The target is a 2Fe-2S iron-sulfur cluster binding domain-containing protein from Bacteria.

Target sequence: MQRLRINGEQVAVEVRGAESLAAVLRDRVGLTGTKIACERGECGACTVLVEGRPTMSCIQPAALVAGEVETIEGLADEIRDLREEFADRGAFQCGFCTPGQLVRAAALLREEAARAGLDPDVVRHQMSGNICRCTGYQAIVAAVVDVAERRAGADA

Starting design, a 67-residue minibinder and the first reference: GESYADKILRFIEKVARDGSREDIRRLATMLYRALFGGNDEYFYGADDLTPEELARLKAAIERLARQ

In silico complex, binder last:
């Protein structure tokens, strides 16, 4: 029996063999906002945060996880503005890759450098591991830049 | 204390010993993709691995895959 801290709560899970963190989150804990697509660590649909760092949960053995796991469900309040901006700009067409992109963007927006706003080229580079073939990067990058600017103005 | 590389190696040994054929194949594939597939920044703890530790892990993953 392994204890995982997920979205602020301790959850006891019997992790079997080489189960991925993605499989545990979806199948054992019931947190289905974490999507599984490529299972090869290429598309980023499965991105969650482990100790605040973006982690492709489909290639992360659950047994090796130590620390806080945050999923799209647990980040909901923090990313409300980002989710609204994604919607406003049409940055989600199929919706399958959007949860991973929101989680990755949440981590980026938490960084100290984001408090001064974000360069679109930095955002494009940092989010390059979370590719959605259905949605153009331009809308996603613009949404993240806009939210970073709004948050920076609120803190200033 | 035990390095993160040693924790990974110990887990590889456990799965090699106790795991099903599917678990062995899955773990070898997962770890190879995570550490050597170009997306290591998305694998928790990869930043802390030295080149020597990565070489040890690569050898262990390859042995696991051949099992």
């Amino acid at each position: 029996m392994q204890r995982l801290r997920i979205n602020g709560e301790q959850v006891a899970v019997e992790v079997r063999g080489a189960e991925s963190l993605a499989a545990v989150l979806r199948d054992r804990v019931g947190l289905t906002g974490t999507k599984i697509a490529c299972e090869r660590g290429e598309c980023g649909a499965c991105t969650v945060l482990v100790e605040g760092r973006p982690t492709m949960s489909c290639i992360q053995p659950a047994a090796l996880v130590a620390g806080e796991v945050e999923t799209i469900e647990g980040l909901a309040d923090e990313i409300r503005d980002l989710r609204e901006e994604f919607a406003d700009r049409g940055a989600f067409q199929c919706g399958f890759c959007t949860p991973g992109q929101l989680v990755r963007a949440a981590a980026l927006l938490r960084e100290e450098a984001a408090r001064a706003g974000l360069d679109p080229d930095v955002v494009r580079h940092q989010m390059s591991g979370n590719i959605c073939r259905c949605t153009g990067y331009q809308a996603i990058v613009a949404a993240v830049v806009d939210v970073a600017e709004r948050r920076a103005g609120a803190d200033a | 204390g035990e390095s993160y590389a040693d924790k990974i190696l110990r887990f590889i040994e456990k799965v090699a010993r106790d795991g099903s054929r599917e678990d062995i194949r899955r773990l070898a594939t997962m770890l190879y993709r995570a550490l050597f597939g170009g997306n290591d920044e998305y694998f928790y703890g990869a930043d802390d691995l030295t080149p020597e530790e990565l070489a040890r892990l690569k050898a262990a993953i390859e042995r696991l895959a051949r099992q």

All the structures and binding effects described here were computed, not measured; they are plausible, but they remain predictions.

## Trial 1: positions 27, 30 and 41

The substitutions were leucine 27 to valine and methionine 30 to leucine, both in the binder's second helix, and glutamate 41 to aspartate in the loop that follows it. Leu27 lay against target Ala18 and Pro61. Met30 reached Ser20, Ile59, Gln60 and Pro61, while Glu41 only grazed Pro54.

The modelled interaction got weaker, and the starting design remained the reference. Val27 kept Ala18 but lost Pro61, and Leu30 kept only Ile59. Both new side chains are shorter or less flexible than the old ones, so they probably filled the target surface less well.

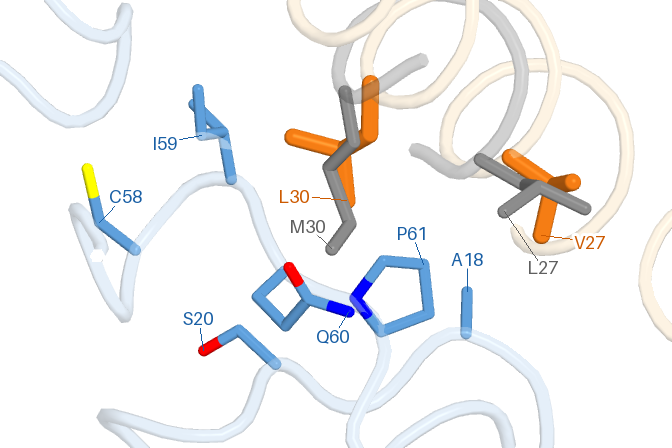
Close-up of leucine 27 to valine and methionine 30 to leucine, with the old side chains in gray, the new ones in orange and target residues Ala18, Ser20, Cys58, Ile59, Gln60 and Pro61 in blue. Each close-up shows one of several predicted models, with close polar atoms joined by dashes; the text counts only contacts that most of the models share.

## Trial 2: positions 6, 14 and 47

Two substitutions fell in the first helix, aspartate 6 to glutamate and lysine 14 to glutamine, at positions without steady target contact. The third, aspartate 47 to proline, was in the loop after helix 2, where Asp47 formed a salt bridge with target Arg53.

The modelled interface improved, and this variant became the new reference. That was despite the lost salt bridge, since Pro47 only brushed Arg53. Elsewhere, the binder's Tyr4 now hydrogen-bonded to the backbone of Leu64, and the backbone of Tyr44 to Gln60. An exposed salt bridge often gains little, because both charges must give up water; that may be why its loss was tolerated.

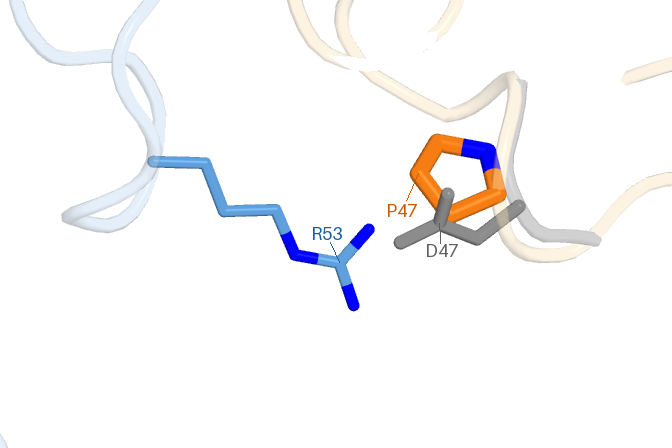
Close-up of aspartate 47 to proline beside target Arg53.

## Trial 3: positions 7, 26, 27 and 33

Lysine 7 to arginine was in helix 1; arginine 26 to glutamate, leucine 27 to isoleucine and arginine 33 to glutamate were in helix 2. Lys7 touched Leu64 and Ala66 lightly. Arg26 rested on Ala18, and Leu27 on Ala18 and Pro61. Arg33 lay along target Arg40, a like charge, and its side chain hydrogen-bonded to the backbone of Glu39.

The calculation strongly disfavored the combination, so the reference stayed. Ile27 and Glu26 kept their predecessors' contacts and Arg7 packed on Leu64, but Glu33 made only glancing contact with Arg40 and Ile59. Two positive charges had become negative in a site that includes target Glu19 and Glu39, so repulsion is a possible cause.

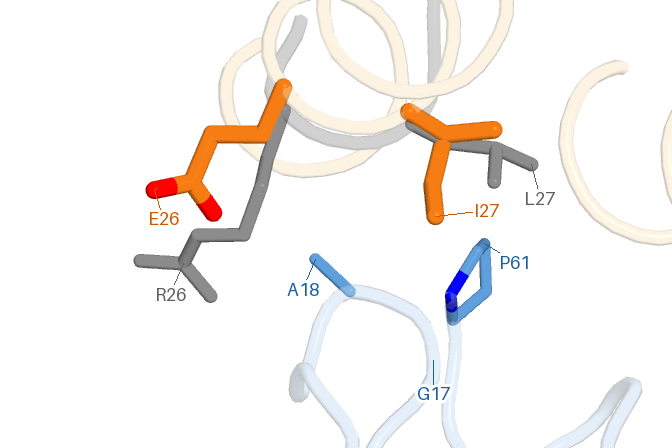
Close-up of arginine 26 to glutamate and leucine 27 to isoleucine, with target residues Gly17, Ala18 and Pro61.

## Trial 4: positions 34, 42 and 45

Alanine 34 to valine was in helix 2, where Ala34 sat against Ile59. Tyrosine 42 to asparagine and glycine 45 to alanine were in the following loop. Tyr42 packed on Pro54, Thr55, Met56 and Arg104, paired backbone to backbone with Met56, and hydrogen-bonded through its side chain to Arg104 and Asn130. Gly45 barely met Arg53.

Binding was predicted to diminish severely, and the reference was kept. Val34 still met Ile59, and Ala45 gained Thr55. Asn42, however, lost the whole earlier set, keeping only a backbone hydrogen bond to Arg104 and new packing on Gln126. Asparagine has no aromatic ring to cover the nonpolar surface, which probably contributed.

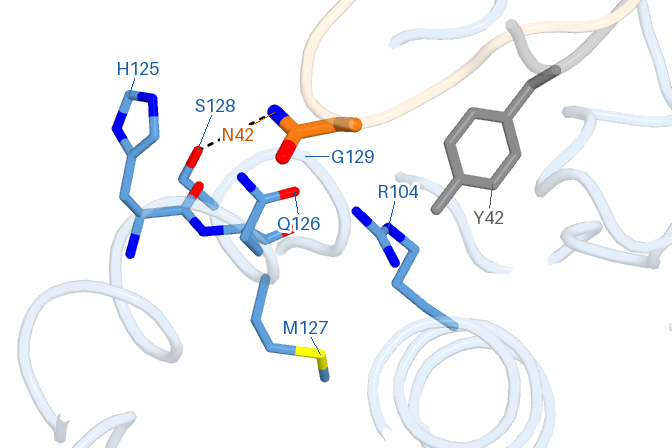
Close-up of tyrosine 42 to asparagine, with the old binder laid onto the new pose and target residues Arg104, His125, Gln126, Met127, Ser128 and Gly129 drawn.

## Trial 5: positions 4, 33 and 44

The substitutions were tyrosine 4 to histidine in helix 1, arginine 33 to isoleucine in helix 2 and tyrosine 44 to phenylalanine in the loop. Tyr4 hydrogen-bonded to Gln60 and to the backbone of Leu64. Arg33 had the contacts with Glu39 and Arg40 described above. Tyr44 packed on Val50 and Glu51, with its backbone bonded to Gln60.

Predicted affinity was essentially unchanged, so the reference was not replaced. His4 lost steady contact, Ile33 packed on Arg40 and Ile59, and Phe44 kept its predecessor's contacts while adding Val65 and Ala66. The added nonpolar contact may have offset the lost hydrogen bonds.

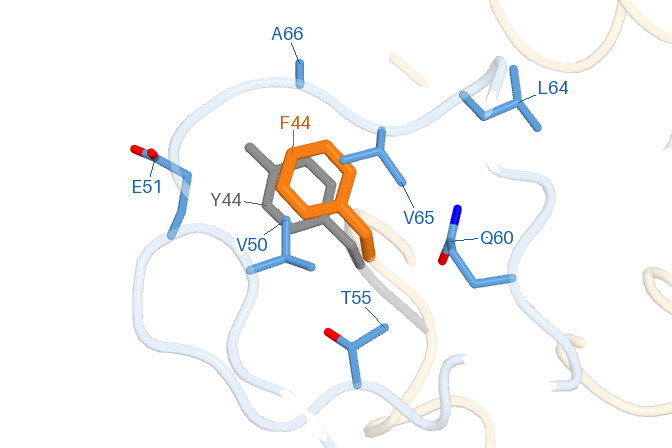
Close-up of tyrosine 44 to phenylalanine, with target residues Val50, Glu51, Thr55, Gln60, Leu64, Val65 and Ala66.

## Trial 6: positions 4, 35, 41 and 44

Tyrosine 4 to valine was in helix 1 and leucine 35 to phenylalanine in helix 2; glutamate 41 to lysine and tyrosine 44 to alanine were in the loop. Tyr4 and Tyr44 had the contacts just described, Leu35 had none that held, and Glu41 skimmed Pro54.

The calculation favored this set, which became the new reference. Val4 touched nothing steadily, while Ala44 kept Val50 and the backbone bond to Gln60. The binder's Phe43 gained Ile59 and Asn39 gained Gly41, though Tyr42 lost Thr55 and its bond to Arg104. The small alanine may have eased crowding in the loop, but no single substitution can be credited.

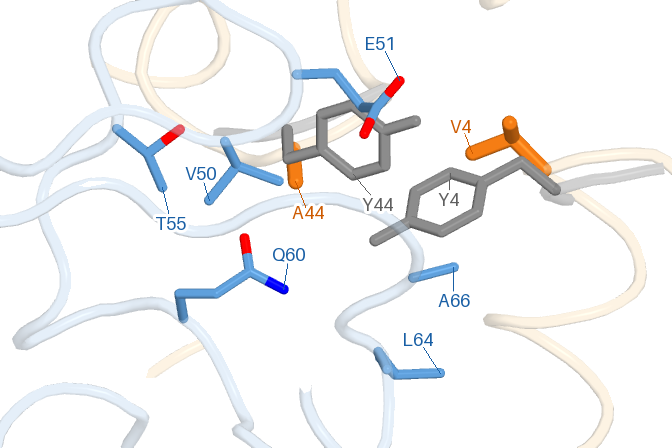
Close-up of tyrosine 4 to valine and tyrosine 44 to alanine, with target residues Val50, Glu51, Thr55, Gln60, Leu64 and Ala66.

## Trial 7: positions 27, 31, 42 and 43

Leucine 27 to glutamate and leucine 31 to alanine changed helix 2; tyrosine 42 to asparagine and phenylalanine 43 to leucine changed the loop. Leu27 covered Ala18 and Pro61, and Leu31 covered Pro61. Tyr42 packed on Pro54 and Met56, still paired with Met56's backbone, and Phe43 spanned Ile59, Gln60 and Pro61.

The modelled interaction became far weaker, leaving the reference in place. The binder could not be placed reliably on the target, so there are no new contacts to interpret. Placing a charge at 27 while trimming three nonpolar or aromatic side chains probably removed too much greasy surface at once.

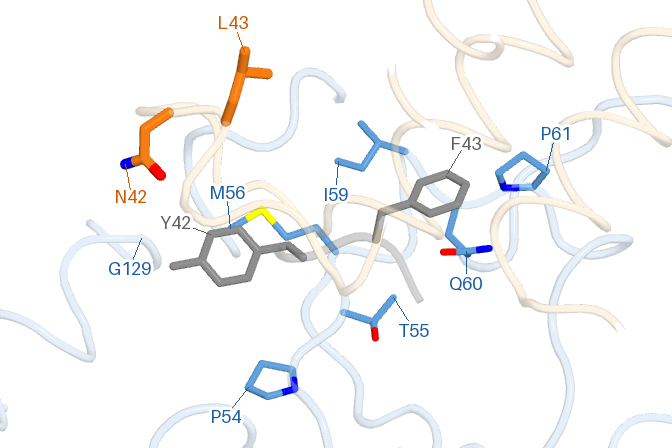
Close-up of tyrosine 42 to asparagine and phenylalanine 43 to leucine, with the variant laid onto the earlier design's pose and target residues Pro54, Thr55, Met56, Ile59, Gln60, Pro61 and Gly129 drawn.

## Trial 8: positions 26, 27, 43 and 47

Arginine 26 to alanine and leucine 27 to phenylalanine were in helix 2; phenylalanine 43 to methionine and proline 47 to valine were in the loop. Arg26 rested on Ala18, Leu27 on Ala18 and Pro61, and Phe43 on Ile59, Gln60 and Pro61. Pro47 just reached Arg53.

A large loss of affinity was expected, and the reference stood. Again the model gave no trustworthy placement, so the cause cannot be read from contacts. One possibility is that phenylalanine was too bulky for the place leucine 27 had occupied.

## Trial 9: positions 11, 42 and 43

Phenylalanine 11 to tyrosine was in helix 1, where Phe11 packed on Ala63 and Leu64. Tyrosine 42 to glutamine and phenylalanine 43 to tyrosine were in the loop, where both aromatic rings had the contacts given in trial 7.

The modelled interface deteriorated, and the reference was retained. Tyr11 kept its packing and added a hydrogen bond to the backbone of Gly17. Tyr43 lost Ile59, and Gln42 merely skirted Pro54, Thr55 and Met56, without the backbone pairing. Glutamine's polar, non-aromatic side chain was probably a poor match for proline and methionine.

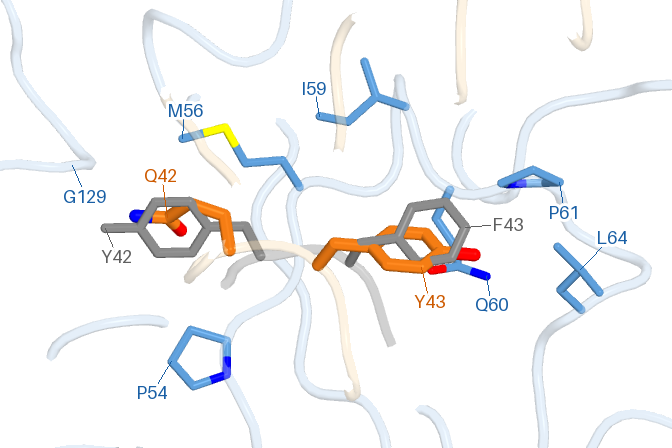
Close-up of tyrosine 42 to glutamine and phenylalanine 43 to tyrosine, with target residues Pro54, Met56, Ile59, Gln60, Pro61, Leu64 and Gly129.

## Trial 10: positions 11, 39, 42 and 58

This set held phenylalanine 11 to tyrosine, asparagine 39 to glutamine, tyrosine 42 to histidine, and lysine 58 to arginine in helix 3. Asn39, in the loop, packed on Gly41 and hydrogen-bonded to the backbone of Arg40 and Gly41. Lys58 made no steady contact; Phe11 and Tyr42 were as before.

The substitutions were predicted to diminish binding, and the reference did not change. Tyr11 again bonded to Gly17's backbone, but Gln39 lost its contacts. His42 shifted to Arg53, Pro54 and Thr55, hydrogen-bonding to Arg53 and giving up Met56. Losing the Met56 pairing is a likely part of the cost.

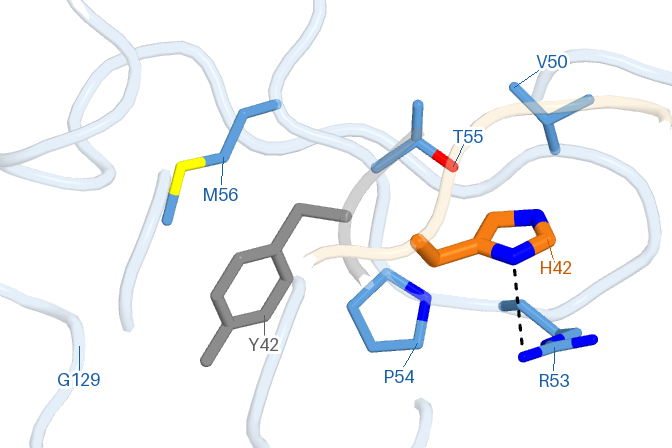
Close-up of tyrosine 42 to histidine, with target residues Val50, Arg53, Pro54, Thr55, Met56 and Gly129.

## Trial 11: positions 13, 33, 37 and 49

Glutamate 13 to aspartate was in helix 1, arginine 33 to histidine in helix 2, and glycine 37 to lysine and leucine 49 to isoleucine in the loop. Only Arg33 had steady contacts: packing on Glu39 and Arg40, and a hydrogen bond to Glu39's backbone.

The set was expected to enhance affinity, and it became the new reference. His33 kept only the packing on Arg40, and the other three still touched nothing. Histidine is mostly uncharged near neutral pH, so it may have relieved repulsion with Arg40. The remaining substitutions could have contributed in ways the contacts don't show.

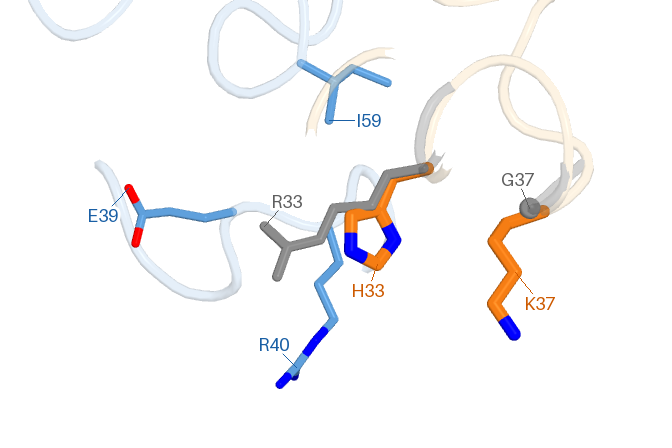
Close-up of arginine 33 to histidine and glycine 37 to lysine, with target residues Glu39, Arg40 and Ile59.

## Trial 12: positions 11, 26, 31 and 44

Phenylalanine 11 to arginine was in helix 1, arginine 26 to histidine and leucine 31 to phenylalanine in helix 2, and alanine 44 to phenylalanine in the loop. Phe11 packed on Ala63 and Leu64, Arg26 on Ala18, Leu31 on Pro61, and Ala44 on Val50, with its backbone bonded to Gln60.

The calculation disfavored the set by a wide margin, and the reference remained. No dependable docked arrangement emerged, so the new contacts are unknown. A charged arginine facing Ala63 and Leu64 is one plausible problem.

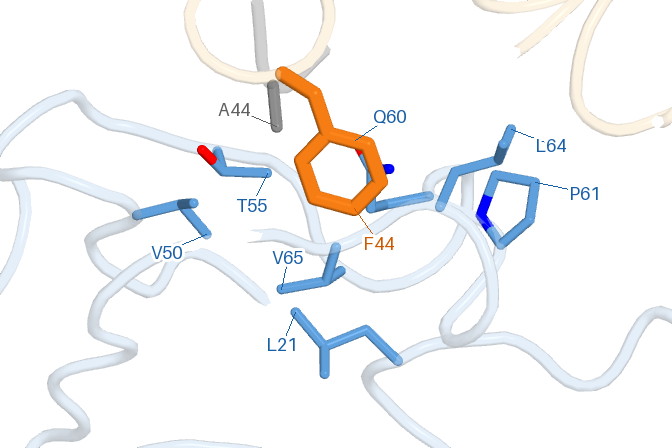
Close-up of alanine 44 to phenylalanine, with the variant laid onto the earlier design's pose and target residues Leu21, Val50, Thr55, Gln60, Pro61, Leu64 and Val65 drawn.

## Trial 13: positions 7, 39 and 47

Lysine 7 to glutamine was in helix 1; asparagine 39 to glycine and proline 47 to lysine were in the loop. Lys7 lightly touched Leu64, and Pro47 did the same with Arg53. Asn39 packed on Gly41 and hydrogen-bonded to Arg40's backbone.

Predicted binding held level, and the reference was kept. Gln7 behaved like lysine, Gly39 merely neared Ile59, and Lys47 packed on Arg53 despite the like charge. Asn39's hydrogen bond may therefore be worth little, unless another substitution compensated for its loss.

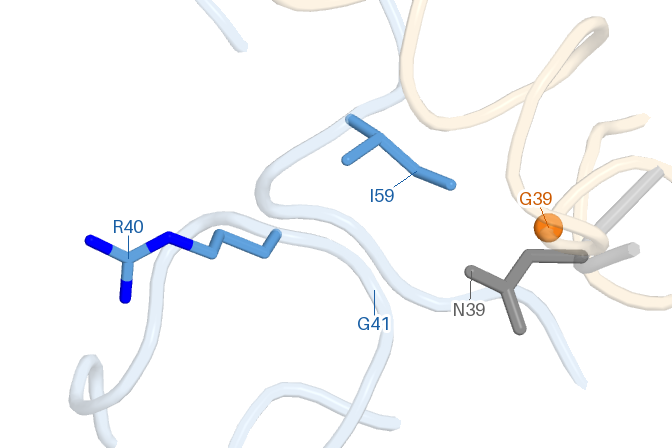
Close-up of asparagine 39 to glycine, with target residues Arg40, Gly41 and Ile59.

## Trial 14: positions 8, 26, 42 and 47

Isoleucine 8 to phenylalanine was in helix 1, arginine 26 to methionine in helix 2, and tyrosine 42 to phenylalanine and proline 47 to isoleucine in the loop. Ile8 packed on Leu64 and Arg26 on Ala18. Tyr42 packed on Met56 and paired with its backbone, while Pro47 had slight contact with Arg53.

The modelled interaction weakened, so the reference carried on. Yet Phe8 added Pro61, Met26 kept Ala18, and Phe42 kept both Met56 contacts and added Gly129. The contacts do not explain this result.

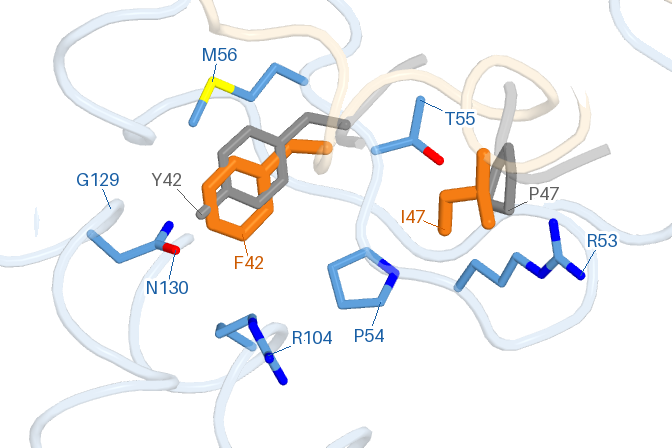
Close-up of tyrosine 42 to phenylalanine and proline 47 to isoleucine, with target residues Arg53, Pro54, Thr55, Met56, Arg104, Gly129 and Asn130.

## Trial 15: positions 30, 33, 41 and 44

Methionine 30 to phenylalanine and histidine 33 to leucine were in helix 2; lysine 41 to tryptophan and alanine 44 to glutamine were in the loop. Met30 packed on Ser20, Ile59, Gln60 and Pro61, His33 on Arg40, and Ala44 on Val50. Lys41 only skimmed Pro54.

Affinity was expected to fall sharply, and the reference held. The binder shifted on the target. Phe30 lost Ser20, Leu33 lost Arg40, and Gln44 lost both Val50 and the backbone bond to Gln60, although Trp41 gained Pro54 and Met56. The bulkier side chains may have forced the shift.

## Trial 16: positions 7, 23, 30 and 48

Lysine 7 to arginine was in helix 1, aspartate 23 to alanine and methionine 30 to alanine in helix 2, and aspartate 48 to asparagine in the loop. Asp23 packed on Gly17 and Met30 covered its four residues; Lys7 had marginal contact and Asp48 none that lasted.

The modelled interface got worse, and the reference was unchanged. Arg7 gained a hydrogen bond to Leu64's backbone, but Ala23 only grazed Ala18 and Ala30 reached just Ile59. Alanine is probably too short to fill the space methionine covered.

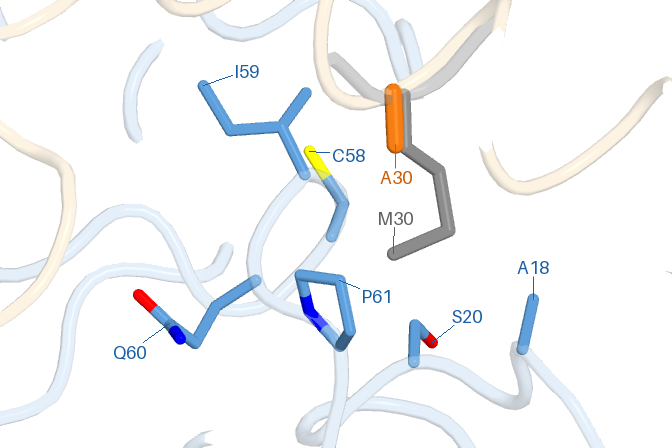
Close-up of methionine 30 to alanine, with target residues Ala18, Ser20, Cys58, Ile59, Gln60 and Pro61.

## Trial 17: positions 23, 26, 42 and 44

Aspartate 23 to glutamate and arginine 26 to lysine were in helix 2; tyrosine 42 to arginine and alanine 44 to leucine were in the loop. The old residues met Gly17, Ala18, Met56 and Val50 respectively, with backbone bonds from Tyr42 to Met56 and from Ala44 to Gln60.

The set was predicted to reduce binding greatly, and the reference survived. Lys26 kept Ala18, and Leu44 exchanged Val50 for Leu64 and Val65. Arg42 kept Met56 and bonded to Asn130, but it came close to target Arg104, where like charges may repel.

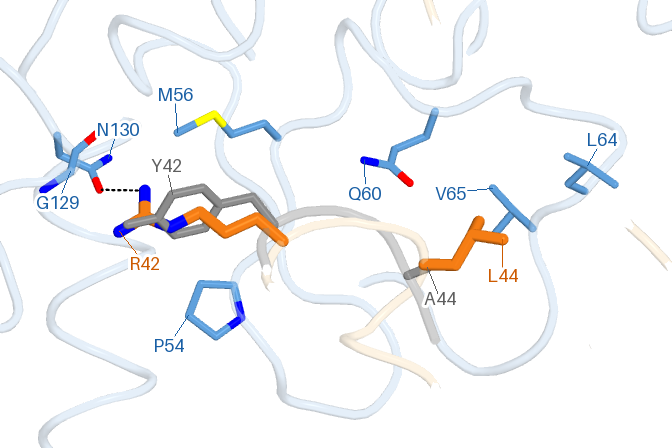
Close-up of tyrosine 42 to arginine and alanine 44 to leucine, with target residues Pro54, Met56, Gln60, Leu64, Val65, Gly129 and Asn130.

## Trial 18: positions 23, 30 and 44

Aspartate 23 to glutamate and methionine 30 to proline were in helix 2, and alanine 44 to phenylalanine was in the loop. Their contacts in the reference were those already described.

The modelled interaction was much weaker, and the reference stayed. Glu23 had only fleeting contact with Gly17 and Ala18, Pro30 kept Ile59 alone, and Phe44 turned to Gln60 and Leu64. Proline commonly disrupts a helix, which may be why neighboring Arg26 and Leu31 also lost their contacts.

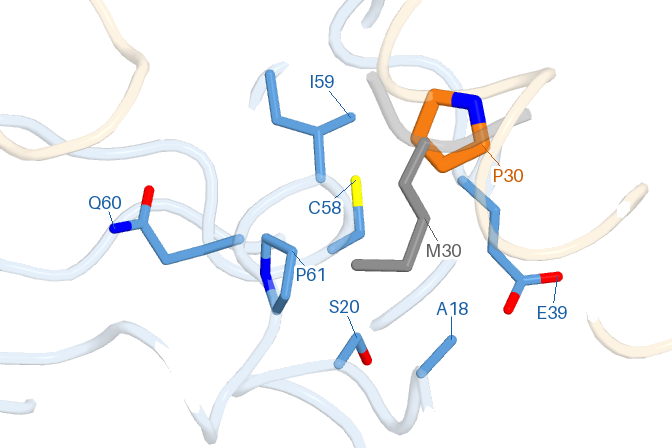
Close-up of methionine 30 to proline, with target residues Ala18, Ser20, Glu39, Cys58, Ile59, Gln60 and Pro61.

## Trial 19: positions 27, 33 and 43

Leucine 27 to serine and histidine 33 to methionine were in helix 2, and phenylalanine 43 to valine was in the loop. Leu27 covered Ala18 and Pro61, His33 Arg40, and Phe43 Ile59, Gln60 and Pro61.

The calculation disfavored the set heavily, and the reference was not replaced. Met33 kept Arg40 and added Ile59, but Ser27 scarcely met Ala18 and Val43 held only Ile59. Both lost nonpolar contact with Pro61, a likely part of the cost.

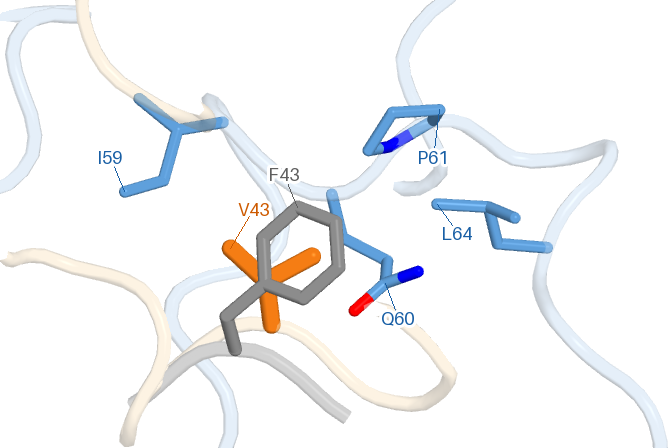
Close-up of phenylalanine 43 to valine, with target residues Ile59, Gln60, Pro61 and Leu64.

The best design overall was the one formed in trial 11, predicted to bind far better than the starting design.

Final design: GESVAEKILRFIDQVARDGSREDIRRLATMLYHAFFKGNDKYFAGAPDITPEELARLKAAIERLARQ

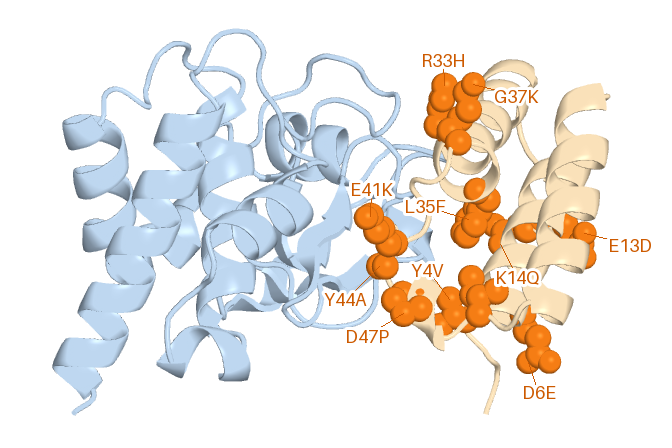
The whole final complex, with the target in pale blue, the binder in pale orange and the side chains that differ from the start shown as orange spheres.

## What this target wants from a binder

The predictions favor a nonpolar helix face against target Ala18, Ile59, Pro61, Ala63 and Leu64. Leucine 27, methionine 30 and leucine 31 carry much of it, with phenylalanine 11 from helix 1. Every replacement tried at these positions came in a set that lost ground, including shorter, bulkier, polar and charged ones. The substitutions came in groups, so each position's own share is uncertain.

In the loop, the predictions favor tyrosine at 42, beside Met56, and phenylalanine at 43, across Ile59, Gln60 and Pro61. No set that replaced either was an improvement. Even phenylalanine at 42 accompanied a loss, for reasons the contacts don't reveal. At 44, small alanine looks best: it came in with an improvement, and the larger side chains that later replaced it all appeared in sets that did much worse.

Arginine 26 and aspartate 23 are best left alone, since no set that changed them gained. Position 33, near target Arg40, seems to suit histidine, while glutamate there accompanied a large loss. Positions 4, 39 and 47 look more forgiving: a hydrogen bond or salt bridge could be lost at each without a predicted penalty in at least one set. The computed results therefore advise keeping the nonpolar and aromatic core intact, avoiding proline within helix 2, and not relying on extra polar contacts at the edge to make up for lost packing.